Target, the mercuric resistance operon regulatory protein from Kribbella: MRTSELAGQAGVNTETLRYYERRGLLTEPPRTSGGYRDYPSAAVELLRLIKRAQELGFTLDEVDELLHLDTGGPDSCDAARSLAEHRRADLADRIRDLQRMHDSLAELVVTCDLPRADRRCALLDALDHRPEAT

Starting binder: GLEAEEERVKKKLAYDRYTVLGTKKRYKKYMKKLNRKEKEAKAMGEEGRKEVKRIRLKKKYARRGYRNLVRYYNARAKKLEARLREVERKLRQ

Modelled complex:
């Protein structure tokens, strides 16, 4: 199949597909006699795997490591578990950050009781004043 | 019919060949990267010992995964090549 058809079947744009090729994650296919790329259906499955791993928050370097792991052995490799645990810890940190943001907004909403004629809203003031760490 | 089966077998062979080729290329590049990193970690002496162990584990799993995947697709390709020869023989009759 041609590049645009592959991109459509995998649910990515052609720019993303070419990026994965440049990174060495998506294998460059043979070319036709006319010089066009001819991707077999294996490229669709590979591309969908890369996309799903990125949706779980793996970096492309981590995706590269995942592609080299033994997924069919009697013991799942400790490296795959280590990568997943690292990703899970990053997600936990992000959840804590989102929870703090949620709680901060909830507090501001509760305290926002201003006469509209002559005072600025505390919520809008908090949004204008941003700490460097956010 | 036989013509449809011939095309189906050819497509499956192309699938397997692409998968093996891509796996081999990625494996070689990845192992070269890991070998370089292992050498650098060994040069750090005691400070690099934990990193050397981690890299050796990555190489072990990468090697096992490579062997298993290539073995699977090479075995399937052999069966498909035999089927293709049979179908092509019947089409010439």
């Amino acid at each position: 199949m041609r590049t645009s058809e592959l991109a459509g079947q995998a649910g990515v744009n052609t720019e993303t597909l070419r990026y994965y090729e440049r990174r060495g994650l998506l294998t460059e296919p043979p070319r036709t006699s006319g010089g066009y790329r001819d991707y077999p259906s294996a490229a669709v499955e590979l591309l969908r795997l890369i996309k799903r791993a990125q949706e779980l928050g793996f970096t492309l370097d981590e995706v590269d490591e995942l592609l080299h792991l033994d997924t069919g052995g009697p013991d799942s490799c400790d490296a795959a578990r280590s990568l997943a645990e690292h990703r899970r810890a990053d997600l936990a940190d992000r959840i804590r950050d989102l929870q703090r943001m949620h709680d901060s907004l909830a507090e501001l909403v509760v305290t926002c009781d201003l006469p509209r004629a002559d005072r600025r809203c505390a919520l809008l003031d908090a949004l204008d004043h941003r700490p460097e760490a956010t | 019919g036989l013509e449809a089966e011939e095309e189906r077998v050819k497509k499956k062979l192309a699938y397997d060949r692409y998968t093996v080729l891509g796996t081999k290329k990625r494996y070689k590049k990845y192992m070269k990267k890991l070998n370089r990193k292992e050498k650098e970690a060994k040069a750090m002496g005691e400070e690099g010992r934990k990193e050397v162990k981690r890299i050796r584990l990555k190489k072990k799993y990468a090697r096992r995964g490579y062997r298993n995947l290539v073995r699977y697709y090479n075995a399937r390709a052999k069966k498909l090549e035999a089927r293709l020869r049979e179908v092509e023989r019947k089409l010439r009759q």

All structures and binding outcomes here were predicted from models, not measured.

## Mutant 1: Tyr18

When proline in place of Tyr18 was modeled in the starting binder, the first template, the complex was destabilized. In helix 1, Tyr18 had hydrogen-bonded to the backbone of target Thr27 and packed against target Thr27, Pro29, Pro40, Ala42 and Ala43. The mutant could not be placed reliably, probably because proline lacks the aromatic ring and hydroxyl and also disrupts helices.

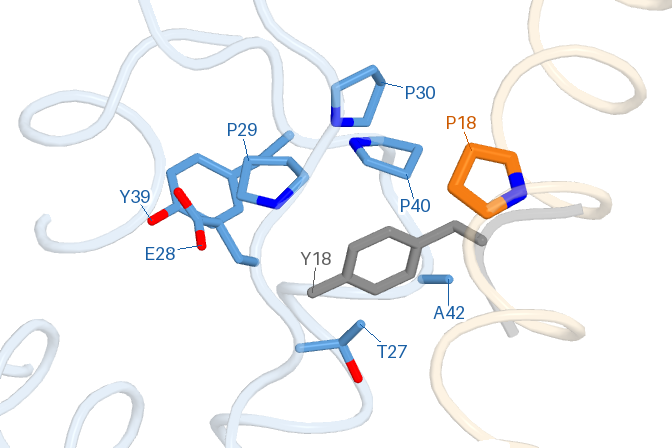
Proline (orange) in place of Tyr18 (gray), overlaid on the template's pose, with target residues including Thr27, Pro29 and Pro40 in blue. In every panel, a dashed line is a polar contact in that particular model; the text counts only contacts that most of the models share.

## Mutant 2: Tyr18 and Lys29

Glutamate in place of Tyr18 with glycine in place of Lys29 gave a loss in predicted affinity. No dependable binding position emerged. Lys29, also in helix 1, had only grazed target Arg23, so losing the tyrosine's contacts seemed the likelier cause, although this mutant did not separate the two mutations.

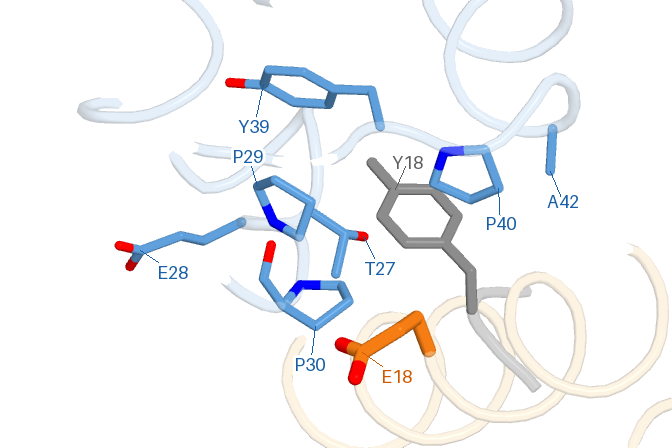
Glutamate in place of Tyr18, overlaid on the template's pose near target Thr27, Pro29 and Pro40.

## Mutant 3: Gly65

With serine in place of Gly65, the binder was predicted to bind better. Gly65, in helix 2, had made only marginal contact with target Asp70, whereas serine hydrogen-bonded to the backbone of target His68. A small polar side chain apparently suited this close approach to the target's main chain. This mutant became the template.

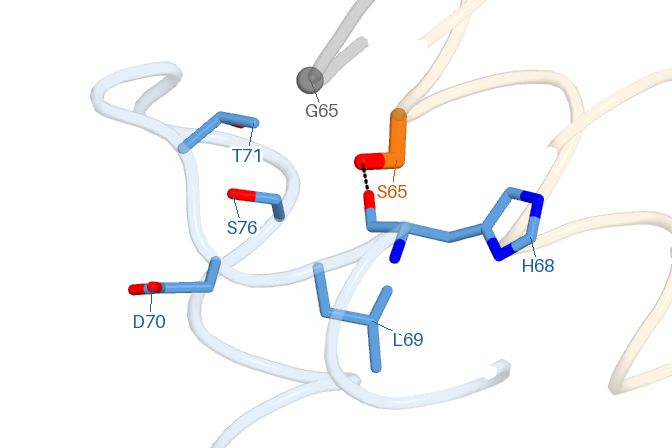
Serine in place of Gly65, with target His68, Leu69 and Asp70.

## Mutant 4: Lys12

Alanine went in place of Lys12, and predicted affinity was roughly maintained. Neither residue made a lasting contact with the target from this part of helix 1, so the long, charged side chain appeared dispensable. The template kept its lysine.

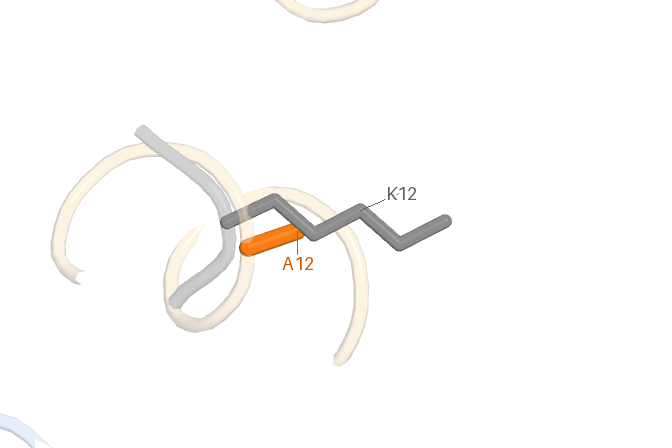
Alanine in place of Lys12, with no target residue near enough to show.

## Mutant 5: Tyr27 and Ser65

When histidine in place of Tyr27 and leucine in place of Ser65 were modeled together, the complex was strongly destabilized. Both original residues had engaged target His68, Tyr27 by packing from helix 1 and Ser65 by hydrogen-bonding to its backbone. The mutant had no reliable placement. Histidine offers a smaller ring and leucine's side chain cannot hydrogen-bond, so either mutation could have contributed.

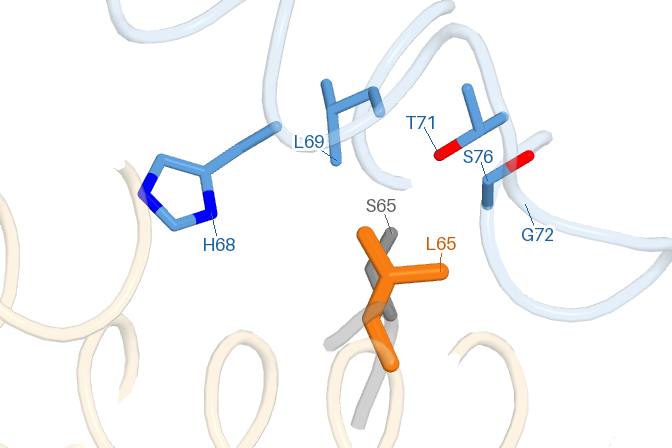
Leucine in place of Ser65, with target His68, Leu69 and Thr71.

## Mutant 6: Tyr30

Arginine in place of Tyr30 brought a large loss in predicted affinity. From helix 1, the tyrosine had hydrogen-bonded to target Glu65 and rested against both that residue and target His68. Arginine might have paired with the glutamate, but the model found no convincing arrangement. The site seemed to value a broad aromatic ring over a complementary charge.

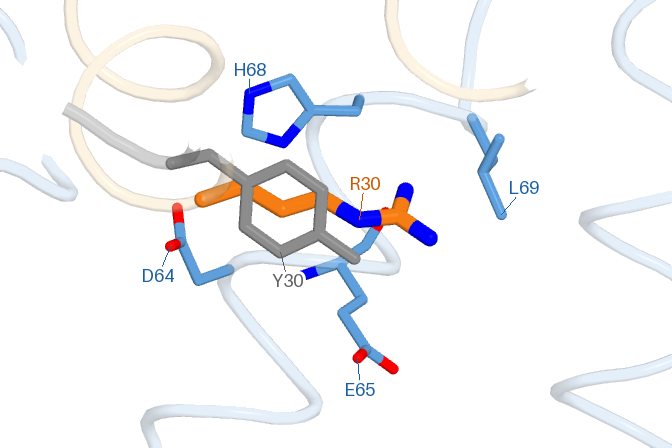
Arginine in place of Tyr30, overlaid on the template's pose near target Asp64, Glu65 and His68.

## Mutant 7: Gly22

With lysine in place of Gly22, the binder was expected to bind far worse. Gly22, in helix 1, had just brushed target Thr27, and the mutant's position on the target was uncertain. Glycine's lack of a side chain probably let the helix lie close to this target loop, leaving little room for lysine.

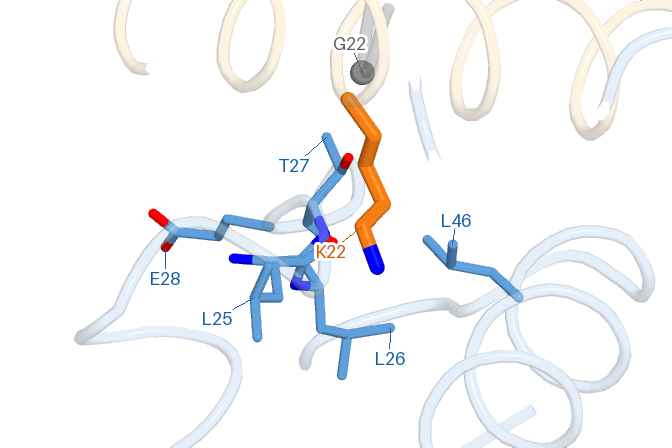
Lysine in place of Gly22, overlaid on the template's pose near target Leu25, Leu26 and Thr27.

## Mutant 8: Asn74

Glycine went in place of Asn74, and predicted affinity improved greatly. This helix 2 position had no persistent contact with the target before or after, so the contacts did not explain the gain. The mutation was carried forward with Ser65 in the new template.

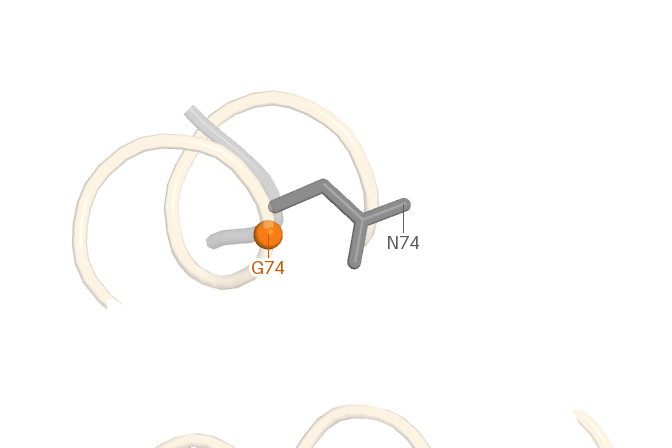
Glycine in place of Asn74, with no target residue close enough to draw.

## Mutant 9: Ala62

When leucine in place of Ala62 was modeled, the complex was greatly destabilized. Both side chains packed against target His68 from helix 2, but other contacts changed. Binder Arg26 moved from target Leu25 to target Leu67, and binder Lys33 lost its salt bridge to target Asp64. The added bulk may have altered how helix 1 sat on the target.

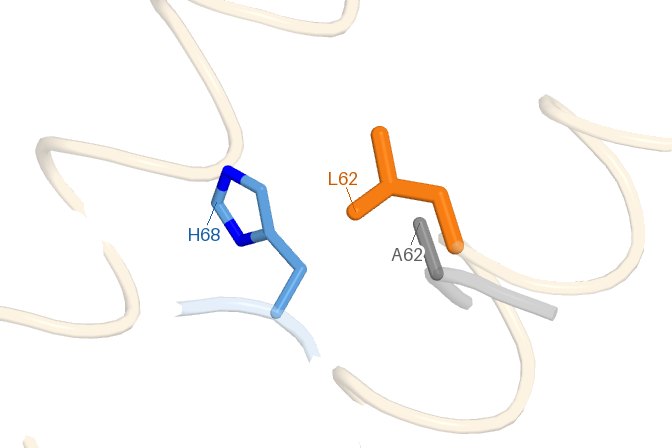
Leucine in place of Ala62, with target His68.

## Mutant 10: Asn68

Histidine in place of Asn68 gave essentially no change in predicted affinity. This helix 2 asparagine had hydrogen-bonded to target Asp70 in the starting design but held no consistent contact in the current template. Histidine made none either, which fitted a tolerant position. The mutation was not kept.

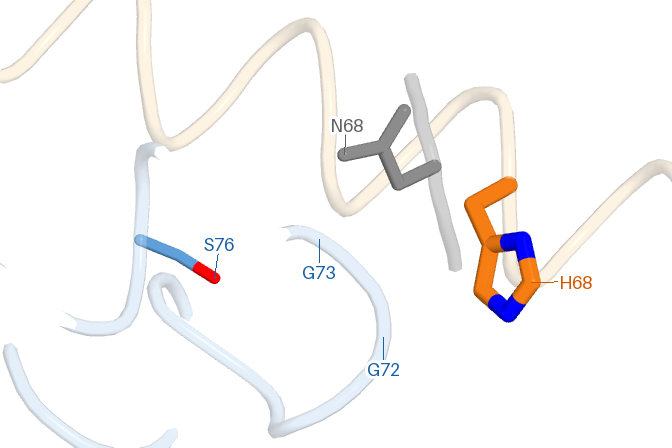
Histidine in place of binder Asn68, with target Gly72, Gly73 and Ser76.

## Mutant 11: Tyr30

With histidine in place of Tyr30, the binder was predicted to bind worse. In this template the tyrosine lay against target Asp64, Glu65 and His68. Histidine reached only the last of these, while binder Arg26 gained a contact with target Leu67. The smaller ring apparently did only part of the tyrosine's job.

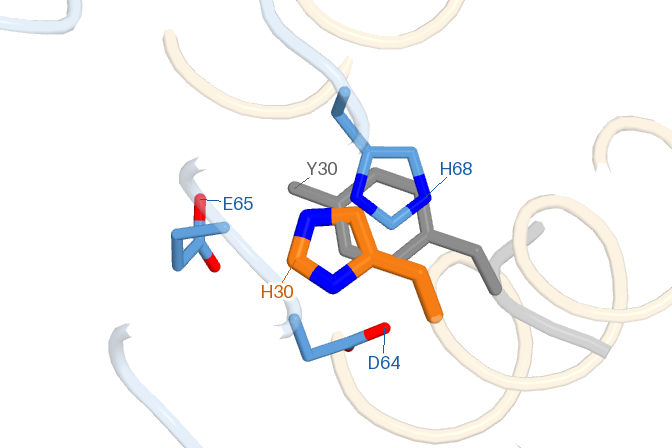
Histidine in place of Tyr30, with target Asp64, Glu65 and His68.

## Mutant 12: Ser65

Asparagine went in place of Ser65, and computed affinity stayed about the same. The hydrogen bond to the target's backbone moved from His68 to Leu67, and asparagine also packed against target His68, Leu69 and Asp70. One compact polar residue could seemingly stand in for another. Serine remained in the template.

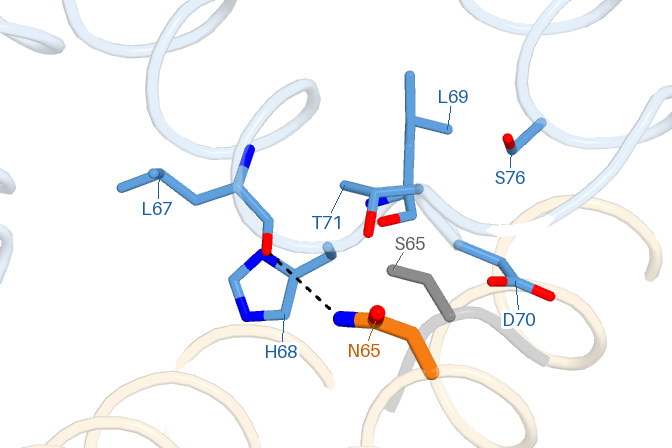
Asparagine in place of Ser65, with target Leu67, His68, Leu69 and Asp70.

## Mutant 13: Tyr18

When glutamine in place of Tyr18 was modeled, the complex was severely destabilized, and no trustworthy pose was found. Glutamine suits helices and can hydrogen-bond, but it lacks the flat ring that had covered target Pro29, Pro40 and their neighbors. Together with the proline and glutamate mutants, this suggested that the site depended on aromatic packing.

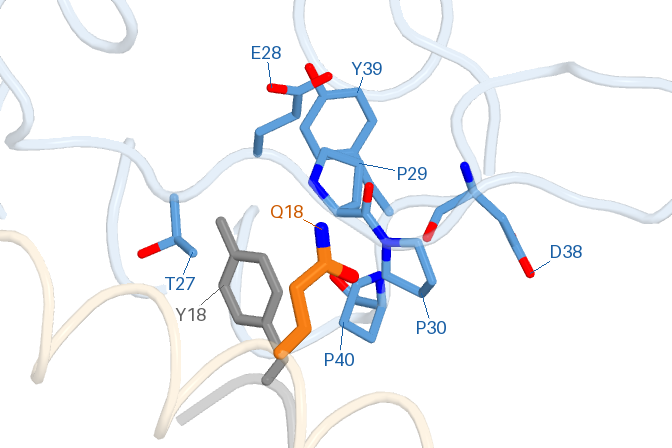
Glutamine in place of Tyr18, overlaid on the template's pose near target Thr27, Pro29 and Pro40.

## Mutant 14: Leu69

Phenylalanine in place of binder Leu69 produced a large loss in predicted affinity. The leucine, in helix 2, had lightly touched target Thr71, while phenylalanine found no stable partner. The binder shifted, its Arg26 exchanging target Leu25 for Leu67 and its Lys33 losing the salt bridge to target Asp64. The same contact changes had followed leucine in place of Ala62, suggesting that extra bulk again disturbed the fit.

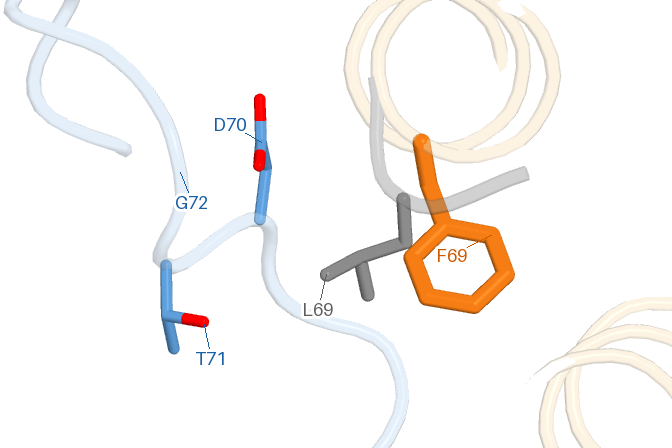
Phenylalanine in place of binder Leu69, with target Asp70, Thr71 and Gly72.

## Mutant 15: Tyr66 and Tyr72

With lysine in place of both Tyr66 and Tyr72, the binder was predicted to bind better. Neither helix 2 position contacted the target consistently before or after, so direct contacts offered no explanation. Added positive charge may have complemented the target's acidic residues at a distance, but neither mutation was tested alone. Both entered the template.

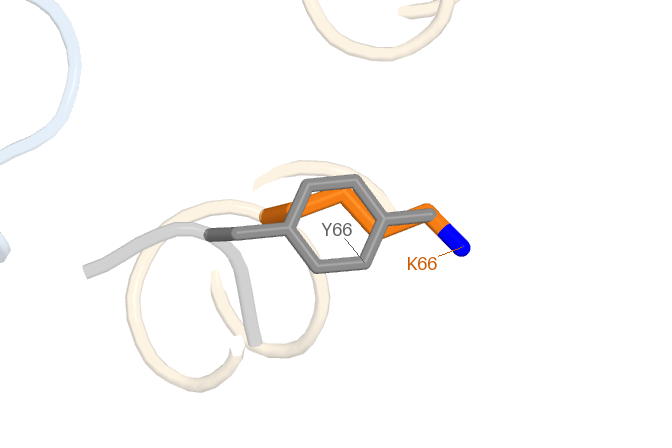
Lysine in place of Tyr66, with no target residue near enough to show.

## Mutant 16: Tyr61 and Ala62

Histidine went in place of Tyr61 and glutamate in place of Ala62, and predicted affinity worsened sharply. Tyr61, in helix 2, had packed against target Leu69, Asp75 and Ala79, and histidine kept none of these contacts. Glutamate still lay against target His68, as alanine had.

Elsewhere, binder Arg64 lost its salt bridge to target Asp75, and binder Lys58 stopped packing against target Glu65. Binder Arg26 traded target Leu25 for Leu67, and binder Leu69 settled against target Thr71. The smaller ring, the larger charged neighbor or both could have been responsible, and neither mutation was kept.

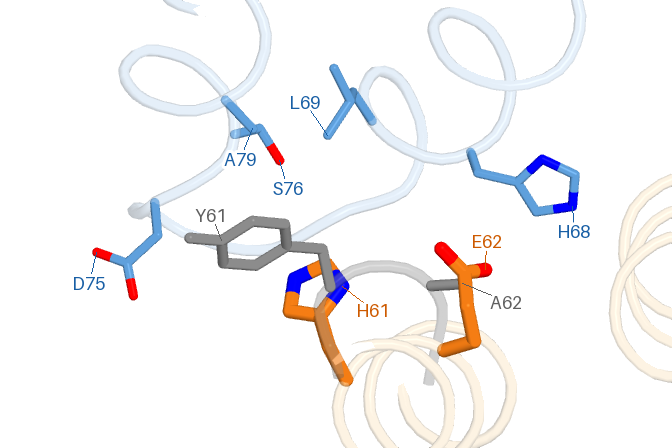
Histidine in place of Tyr61 and glutamate in place of Ala62, with target His68, Leu69, Asp75 and Ala79.

## Final design

Mutant 15 ranked highest overall: GLEAEEERVKKKLAYDRYTVLGTKKRYKKYMKKLNRKEKEAKAMGEEGRKEVKRIRLKKKYARRSKRNLVRKYGARAKKLEARLREVERKLRQ

It carried serine in place of Gly65, glycine in place of Asn74, and lysine in place of both Tyr66 and Tyr72. It was predicted to bind far better than the starting design, and its interface was modeled with confidence.

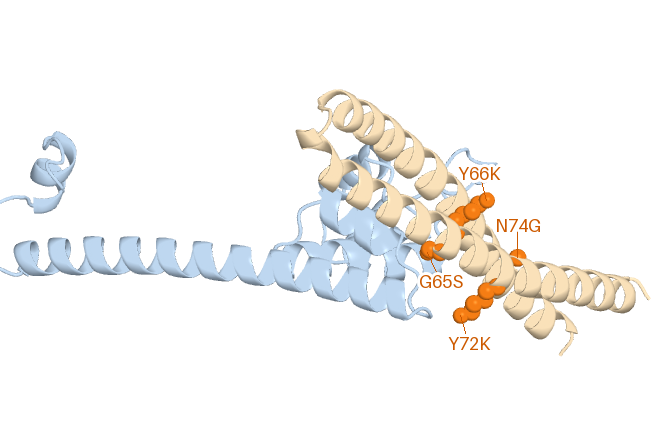
The final complex, with the target in pale blue, the binder in pale orange and the side chains that differ from the start as orange spheres.

## What the predictions favored

The predictions favored tyrosine at two helix 1 positions. Binder Tyr18 covered the target patch around Thr27, Pro29 and Pro40, and binder Tyr30 lay across target Asp64, Glu65 and His68. Every mutant that replaced either ranked lower. Binder Tyr61 packed against target Leu69, Asp75 and Ala79 but was changed only in a pair. Binder Tyr15, against target Ser41, Ala42 and Glu45, was never varied.

Basic side chains met the target's acidic surface. In the final model, binder Lys33 formed salt bridges with target Asp61 and Asp64, binder Lys58 with target Glu65, and binder Arg64 with target Asp75. Binder Arg26 linked target Leu25, Thr27 and His68. None of these four was tested by mutation.

Where the binder came close to the target, the predictions favored small residues: glycine at 22, alanine at 62, and serine or asparagine at 65. In the final model, Ser65 packed against target Leu69 and Asp70 without its earlier hydrogen bond, so its benefit may have included fit as well as polarity. Gly74 and the Lys66 and Lys72 pair were also favored, despite making no lasting target contact.

The changes to avoid, on these predictions, were replacing the interface tyrosines with smaller or nonaromatic residues and adding bulk at binder positions 22, 62 or 69.